# Redesigning a Minibinder for a Bacillales Helix-Turn-Helix Transcriptional Regulator

The surface this binder covers is built mainly from neighboring strands of the target. It offers nonpolar and aromatic side chains, with positively charged groups among them, and is bordered by loops and a short stretch of helix. The target is a helix-turn-helix transcriptional regulator from Bacillales, and the sequence shown may be one domain of it. The binder is a 63-residue minibinder. All structures and binding outcomes described here are computed, not measured; whether any design really binds is unknown.

Target sequence: MSFDYVDSAGHISSRKIEPYRVVFKESSWYLQGYCVEKMDYRIFKLARMSKLQVLRETFESRDFSPLPMDGRDWMNQDWVAVTIRIDLSVMDKVIERFGEGNVISVEGNTCLATYPIIHNQYGYDTLLRFGDKCEIVGPSEVRDGFRHYVRKILAKYEK

Starting binder sequence: MREFSIDLNSPKYQKHYSVIIKMLKYLAENPNQEEAALQYLAETKDDPEARDLPKEILEEIRR

Predicted complex (target, then binder):
Amino acid sequence: MSFDYVDSAGHISSRKIEPYRVVFKESSWYLQGYCVEKMDYRIFKLARMSKLQVLRETFESRDFSPLPMDGRDWMNQDWVAVTIRIDLSVMDKVIERFGEGNVISVEGNTCLATYPIIHNQYGYDTLLRFGDKCEIVGPSEVRDGFRHYVRKILAKYEK
Amino acid sequence: MREFSIDLNSPKYQKHYSVIIKMLKYLAENPNQEEAALQYLAETKDDPEARDLPKEILEEIRR
């Protein structure tokens, strides 16, 4: 599928995407898909589209998890597929917040799963609600960013 | 407001793919998308492939 799209900064560009999910939220329509040119998952507001076309090309479905559409500024975020180790004691709350996700394995009292997370303070805050029951395994950029953020929080209590 | 979604790769919606795409194009071309969805349903009510899916969507919007 292709279309012209106006981003939040007003720039117009041509997009080629693999469509996965249509969402109606807050009286608006959105498309969640894989953007071939960006090599990542994006959310598009239908009202910002023009010249929408179904392409003749076919694609094999990727392993897609629904992108979160809650909180502030979710339309303008870079979503990253993040691997998280989850203590089973909080798994019901994680599913309630993020959906079932892509579970990779279950070992002992933990589960390894992949979820789309915003790579900034907002994304880190959504994981902090689970305390030490969730661990970011990768990618290393997200794990390190989260570690740095937690160190800044800890520093407030050491002064 | 209601929030709902259509998984385009599910068997339920894959058989209605062409109807869903027509609806998306219509909604993208019309600034008041909520009323546009109602108008789309009215125009497709005689299409047997389209009848159930657009109704399901509009019932969610109205609730």

In the starting model, the binder's first strand runs beside the target's R21–F24, and the backbones of binder F4 and I6 hydrogen-bond with those of F24 and V22. Binder L8, in the loop that follows, covers P19, Y20 and V22. Helix 1 of the binder lies over M1, V22, W29, L46, V54 and L52, while I57 and I61 of helix 3 reach W29. Each design below changes three binder residues of the template, the best design so far.

1. It is L8→E, L27→V and Q33→E whose consequences for binding are reported here: binding is predicted to worsen, by a wide margin. In the template, L8 nestles among target P19, Y20 and V22, and its backbone hydrogen-bonds with that of Y20. L27, in helix 1, rests against W29 and L46, and Q33, in a loop, also covers W29. The mutated binder yields no dependable bound arrangement, so its new contacts cannot be read. Glutamate's charge probably suits the largely nonpolar surroundings of position 8 poorly, but the three effects cannot be separated. The template is unchanged.

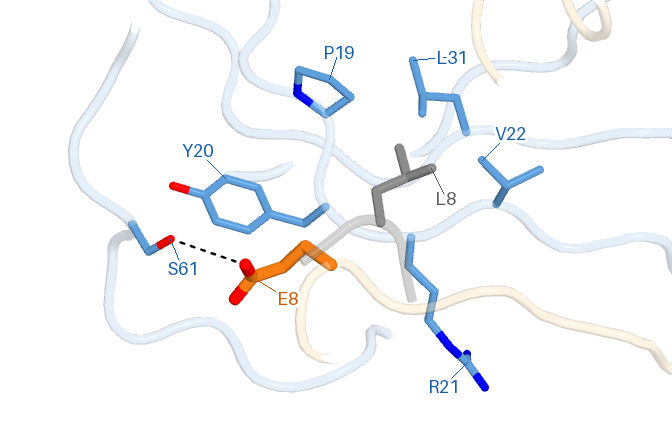
L8→E in close-up, with the old side chain gray, the new one orange and target residues P19, Y20, R21, V22, L31 and S61 blue. Throughout, dashed lines are the polar contacts of just the one model drawn; the description keeps to bonds found in a majority of the models.

2. Our model estimated that N9→D, L24→I and P54→L together boosted predicted binding. In the loop after strand 1, N9 contacts target Y20 and hydrogen-bonds to S61; D9 only grazes both. In helix 1, I24 keeps L24's contacts with V22 and L46 and adds M1. Position 54, in helix 3, has no lasting target contact before or after. Elsewhere, binder E3 gains V23 and D7 forms a salt bridge with R21, while F4 loses F24 and W29 and L8 loses V22. Isoleucine plausibly suits this nonpolar patch, though the gain belongs to the trio. All three mutations enter the template.

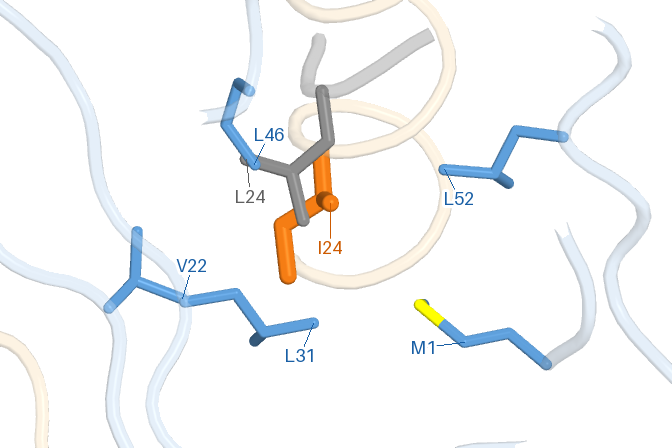
L24→I in close-up, with target residues M1, V22, L31, L46 and L52.

3. Carrying S5→G, I24→V and L27→F, the binder forms an interaction with the target that is predicted to be weaker than that of the template. S5, in strand 1, hydrogen-bonds to target R21 and also touches V23; G5 leaves only marginal contact there. V24 keeps V22 and L46 but loses M1, and F27 keeps W29 but loses L46. Binder A28, P31 and E34 also lose their contacts with M49, A47 and W29. New contacts from I6 to W29, L8 to V22 and Y17 to P19 do not compensate in the model. Valine's smaller side chain may cover the nonpolar patch less fully. The template keeps S5, I24 and L27.

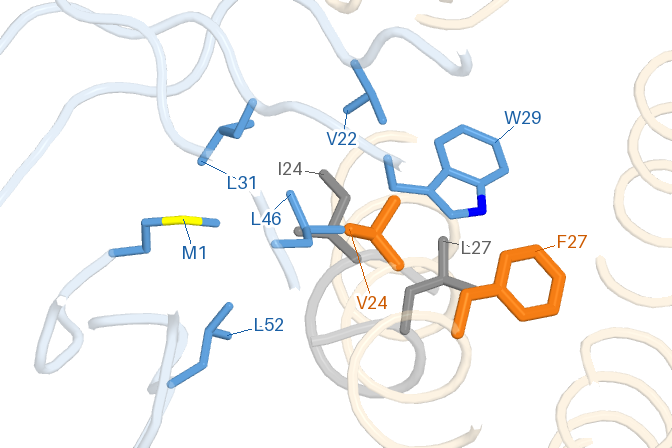
I24→V and L27→F in close-up, with target residues M1, V22, W29, L31, L46 and L52.

4. In the presence of F4→K, L8→F and I61→F, predicted binding to the target appears greatly diminished. K4 retains the backbone hydrogen bond with target F24. F8 keeps L8's contacts with P19 and Y20, including the backbone bond to Y20, and adds V22. F61, in helix 3, still meets W29 but no longer F24. The whole binder shifts: Y17 gains P19, but E3 loses V23, M23 loses W29, and K25 loses its side-chain hydrogen bond to the backbone of L52. Lysine's charge is probably a poor match for the aromatic surroundings of position 4, although the other mutations may share the blame. The template stands.

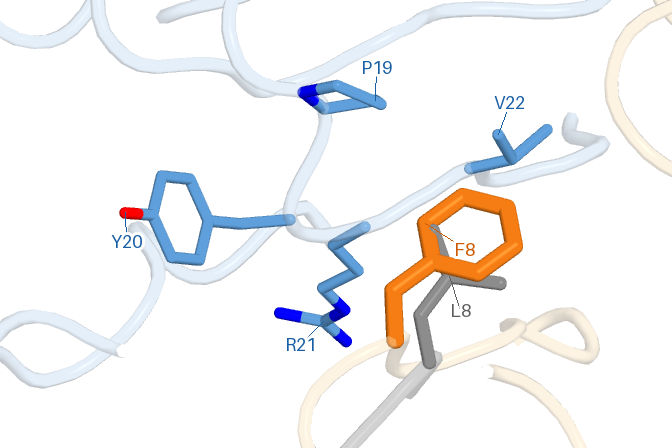
L8→F in close-up, with target residues P19, Y20, R21 and V22.

5. Our calculations indicated that D7→L, Y17→P and I57→S strongly disfavored predicted complex formation with the target. In the template, D7 of strand 1 forms a salt bridge with target R21, Y17 of helix 1 lightly meets P19 and F59, and I57 of helix 3 covers W29. With the mutations, the model does not settle on a trustworthy placement, so no replacement contacts can be described. Leucine cannot supply the negative charge that pairs with R21, which may contribute to the loss. None of the three is carried forward.

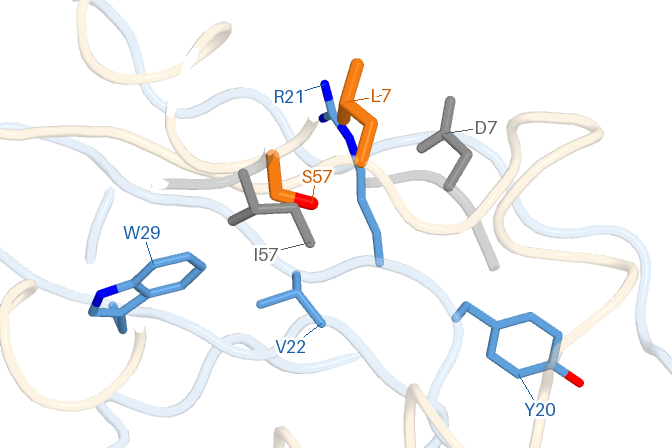
D7→L and I57→S in close-up, with the variant laid onto the earlier design's pose and target residues Y20, R21, V22 and W29.

6. The model suggests that E3→P, D9→S and Y17→F leave predicted affinity for the target lower than before. E3, near the start of the binder, contacts target V23 and forms a salt bridge with K25; P3 only skims F24 and M69. S9 gains a backbone hydrogen bond with Y20, and F17 settles against P19 and V54. The binder also shifts, so that F4 gains F24 and W29 and L8 exchanges P19 for R21, while D7 loses its salt bridge with R21. Proline has no charge to offer K25, a likely cost that the new contacts do not repay. The template remains as it was.

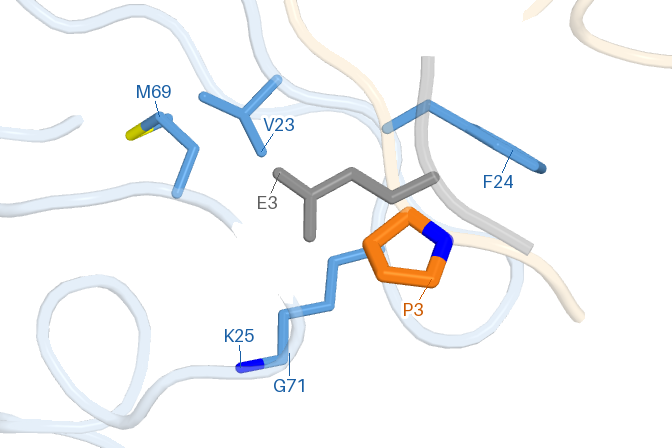
E3→P in close-up, with target residues V23, F24, K25, M69 and G71.

7. It is M1→N, D9→M and I21→Q whose consequences for binding are reported here: predicted binding holds, at about the template's level. M1 rests against target E26, whereas N1 makes only slight contact. M9 gains Y20 and F59, where D9 had little. In helix 1, Q21 keeps both of I21's partners, M1 and V54. Binder D7, itself unmutated, loses its salt bridge with R21. The nonpolar contacts of M9 may offset that loss, but this design does not isolate them. With no predicted gain, the mutations are set aside.

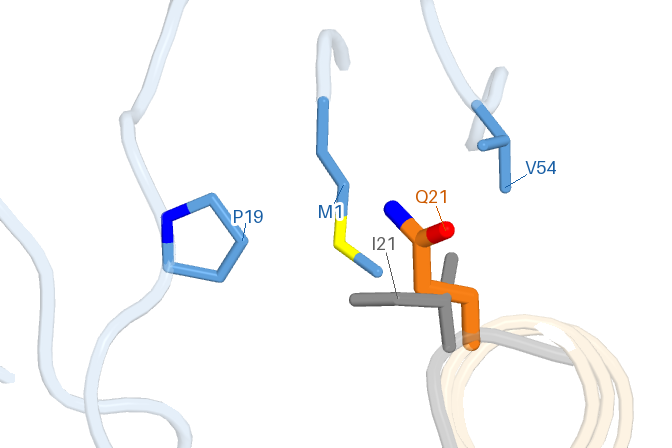
I21→Q in close-up, with target residues M1, P19 and V54.

8. Our model estimated that M1→S, F4→Y and S5→G together boosted predicted binding. S1 still touches target E26 and adds a hydrogen bond to it. Y4 preserves the backbone hydrogen bond with F24 and now also lies against that residue. G5 gives up S5's hydrogen bond to R21, leaving slight contact with R21, V22 and V23. E3 loses its salt bridge with K25, and D7 loses some contact with R21 while keeping its salt bridge. An aromatic side chain beside F24 is a plausible source of the gain, but the trio is not resolved. All three mutations join the template.

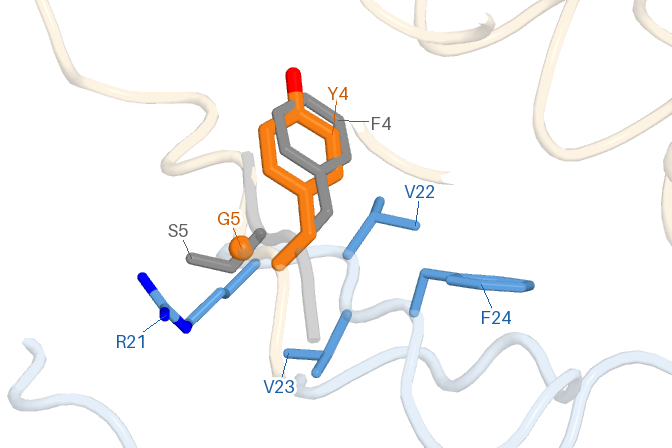
F4→Y and S5→G in close-up, with target residues R21, V22, V23 and F24.

9. Carrying R2→F, K25→Y and A28→V, the binder forms an interaction with the target that is predicted to match that of the template. F2 settles against target F24, where R2 made only fleeting contact. K25 hydrogen-bonds through its side chain to the backbone of L52; Y25 bonds instead to the backbone of M49 and touches both residues. V28 trades A28's contact with M49 for W29, L46 and A47. I6 gains V22 and W29, but Y4 loses its side-chain contact with F24 and M23 loses W29, while E3's salt bridge moves from R21 to K25. Lysine and tyrosine can both hydrogen-bond, which may help position 25 tolerate the exchange. The template does not change.

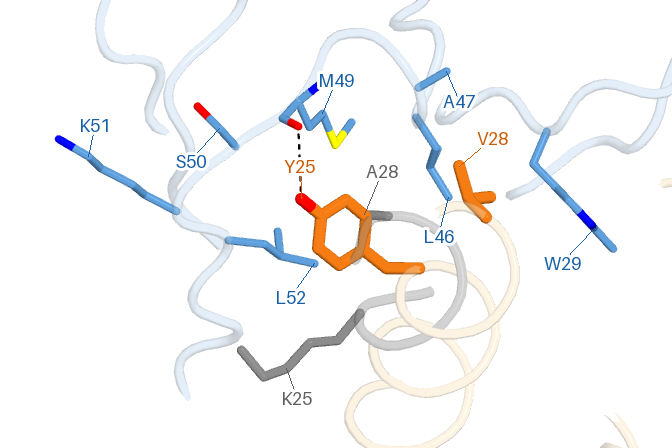
K25→Y and A28→V in close-up, with target residues W29, L46, A47, M49, S50, K51 and L52.

10. In the presence of L27→M, A28→L and E34→I, predicted binding to the target appears greatly diminished. M27 keeps target W29 but loses L46. L28 retains M49 and adds L46 and L52, and I34, in helix 2, still covers W29. D7 gains contact with R21 and Y17 with P19. Against this, I21 loses M1, M23 loses W29, and K25 loses its hydrogen bond to the backbone of L52. These losses point in the right direction, but the contacts do not explain so large a drop. The template keeps L27, A28 and E34.

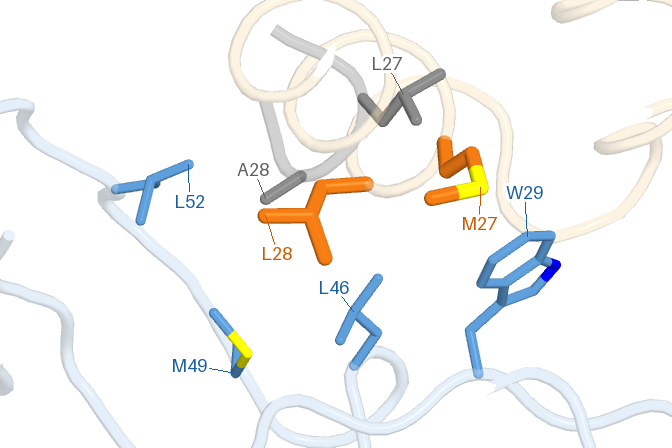
A28→L and L27→M in close-up, with target residues W29, L46, M49 and L52.

11. Our calculations indicated that Y4→W, Y17→I and M23→L strongly disfavored predicted complex formation with the target. W4 keeps the backbone hydrogen bond with target F24, but its side chain meets W29 instead of F24. I17 has no lasting contact, and L23 loses the W29 contact made by M23. The binder moves as a whole. L8 gains R21, D9 gains Y20 and I24 gains W29, while E3 loses its salt bridge with R21, K25 its hydrogen bond to L52, and L27 its contact with L46. Tryptophan's greater size may fit poorly at position 4, though the other mutations could matter as much. All three are dropped.

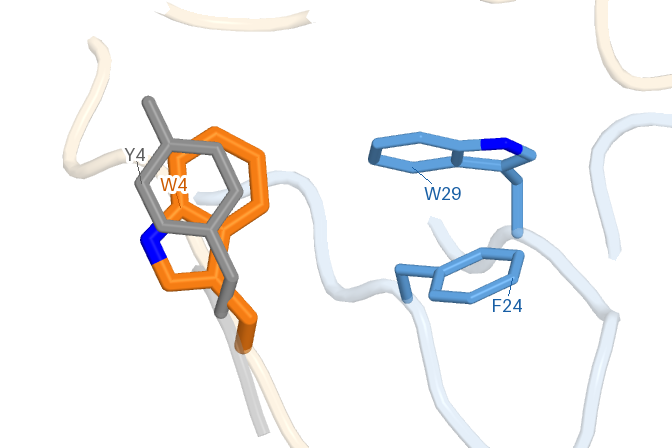
Y4→W in close-up, with the old binder laid onto the new pose and target residues F24 and W29.

12. The model suggests that R2→S, G5→N and D7→P leave predicted affinity for the target lower than before. S2, like R2, makes only slight contact, now with target F24 and K25. N5 gains R21 and V23. P7 replaces D7's salt bridge to R21 with a glancing touch on Y20 and R21. As the binder shifts, E3's salt bridge passes from R21 to K25, L8 gains V22 and D9 gains Y20, but Y4 loses its side-chain contact with F24 and I21 loses V54. Proline cannot pair with R21's positive charge, which probably contributes. The template is retained.

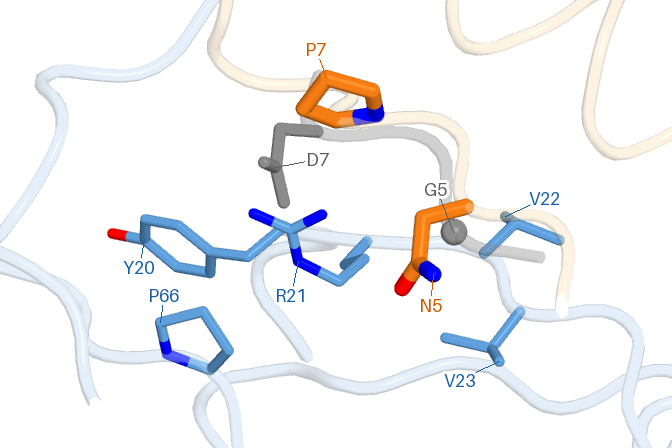
G5→N and D7→P in close-up, with target residues Y20, R21, V22, V23 and P66.

13. It is M23→I, E34→H and L38→H whose consequences for binding are reported here: predicted binding worsens. In the template, M23 and E34 both cover target W29, and L38 of helix 2 brushes it. After mutation, none of the three positions keeps a lasting contact. K25 also loses its hydrogen bond to L52, L27 loses L46 and A28 loses M49. E3 gains a salt bridge with K25, Y4 gains W29 and L8 gains V22, without making up the difference. The reduced cover over the large aromatic W29 is a likely contributor. The mutations are not kept.

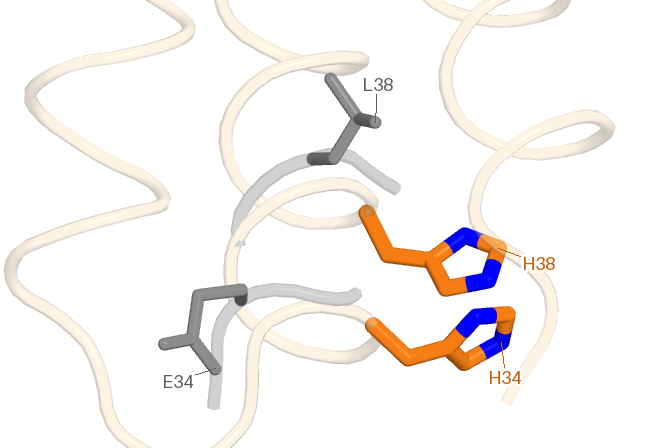
E34→H and L38→H in close-up, with the old binder laid onto the new pose and no target residue close enough to be drawn.

14. Our model estimated that Y4→F, G5→S and I24→L together diminished predicted binding. Each returns a position to its starting residue. F4 keeps the backbone hydrogen bond with target F24, but its side chain turns to W29. S5 recovers the hydrogen bond to R21 and contact with V23. L24 meets W29 in place of V22 and L46. I6 gains V22 and L8 gains R21, E3's salt bridge moves from R21 to K25, I21 loses V54 and M23 loses W29. Leucine's different shape may serve the V22–L46 patch less well than isoleucine's. The template keeps Y4, G5 and I24.

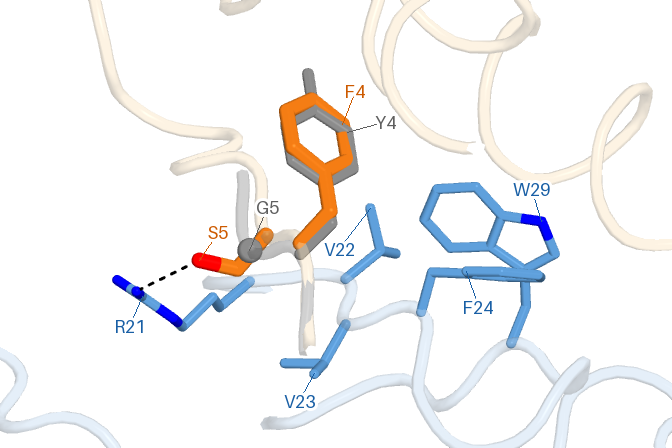
Y4→F and G5→S in close-up, with target residues R21, V22, V23, F24 and W29.

15. Carrying I6→R, I21→V and I24→F, the binder forms an interaction with the target that is predicted to be far weaker than that of the template. There, the backbone of I6 hydrogen-bonds with that of target V22, I21 touches M1 and V54, and I24 covers V22 and L46. The mutated sequence gives no bound model reliable enough for its contacts to be interpreted. Arginine's charge is probably unwelcome beside the nonpolar V22, but the larger phenylalanine or the smaller valine could also contribute. The template is untouched.

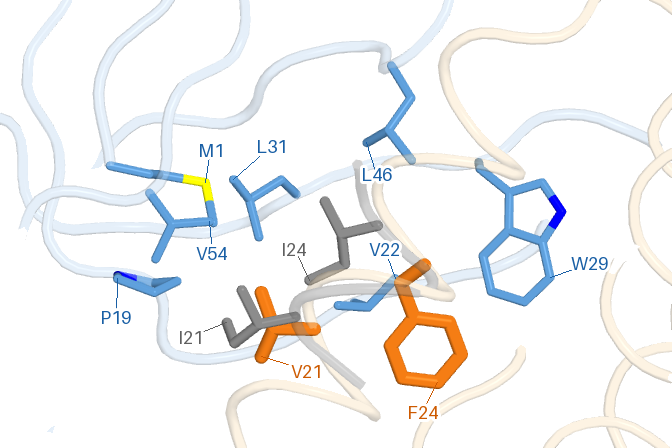
I24→F and I21→V in close-up, with the variant laid onto the earlier design's pose and target residues M1, P19, V22, W29, L31, L46 and V54.

16. In the presence of I6→L, Y17→I and P31→Y, predicted binding to the target appears greatly diminished. L6 keeps the backbone hydrogen bond with target V22 and adds side-chain contact with it. I17 retains only a faint touch on P19, and Y31 loses the contact that P31, in a loop, makes with A47. Y4 exchanges F24 for W29, M23 loses W29 and E3 loses its salt bridge with R21, while L8 gains R21 and V22. The contacts show both gains and losses and do not account for the size of the decline. Nothing is carried forward.

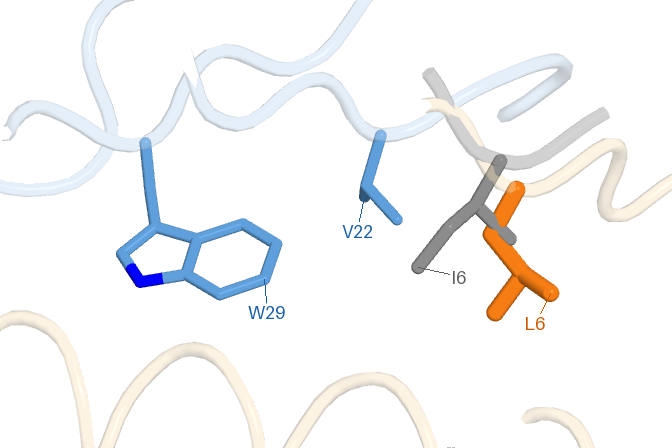
I6→L in close-up, with target residues V22 and W29.

17. Our calculations indicated that Y17→R, A50→N and I61→V favored predicted complex formation with the target. Y17 only grazes target P19 and F59, whereas the side chain of R17 hydrogen-bonds to the backbone of P19. Position 50, in helix 3, has no steady contact in either version. V61 keeps both of I61's partners, F24 and W29. Elsewhere, E3 adds a salt bridge with K25, I6 gains side-chain contact with V22, and D7 gains further contact with R21. Arginine's capacity to hydrogen-bond plausibly helps at position 17, but the gain belongs to the three together. All three mutations are accepted.

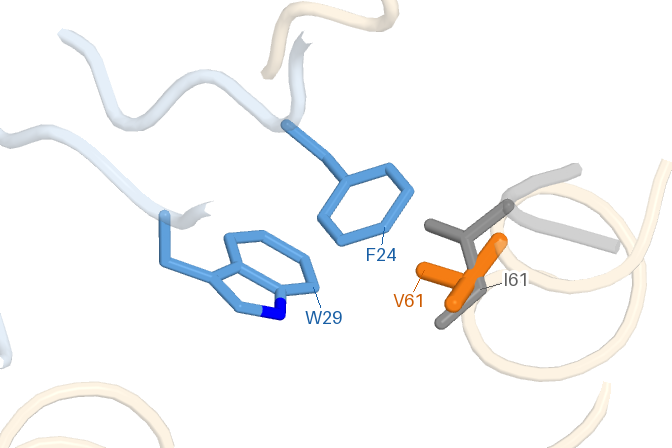
I61→V in close-up, with target residues F24 and W29.

This last design is the best overall, and it is predicted to bind far better than the starting binder.

Final binder sequence: SREYGIDLDSPKYQKHRSVIIKMIKYLAENPNQEEAALQYLAETKDDPENRDLLKEILEEVRR

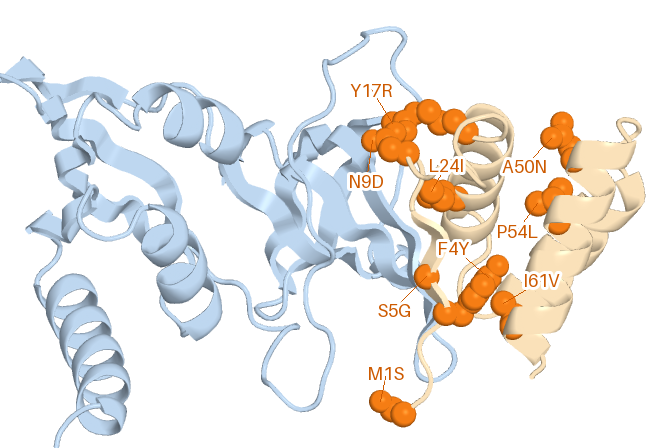
The whole final complex, with the target pale blue, the binder pale orange and the side chains that differ from the start shown as orange spheres.

What this target wants, as far as the predictions go, begins with a well-matched edge strand. Binder positions 4, 6 and 8 hydrogen-bond through their backbones with target F24, V22 and Y20. The predictions favor tyrosine at 4, isoleucine at 6 and leucine at 8; the alternatives tried there all sat in weaker designs, except the starting phenylalanine at 4, which gave way to tyrosine as part of a winning trio. Acidic side chains at 3 and 7 suit the positive charges of R21 and K25, and proline at either position, or leucine at 7, accompanied a decline. Glycine at 5 appeared in both a weaker and a stronger design, so its own effect stays open.

Helix 1 should present nonpolar side chains to M1, V22, W29 and L46. Isoleucine at 24, leucine at 27 and methionine at 23 are favored over every later substitute. Position 21 tolerated glutamine, position 25 accepted tyrosine in place of lysine, and position 28 accepted valine, whereas leucine at 28 came with a large loss. At 17, arginine is favored over the tyrosine it replaced, while phenylalanine, isoleucine and proline all appeared in weaker designs. Farther along, P31, E34, I57 and V61 complete the cover over A47, W29 and F24.

The predictions advise against placing charge where the binder meets nonpolar surface, removing the acidic partners of R21 and K25, or uncovering W29. They also caution that extra contacts alone do not ensure a better design. Because mutations were always tested three at a time, these are preferences to test one by one, not settled rules.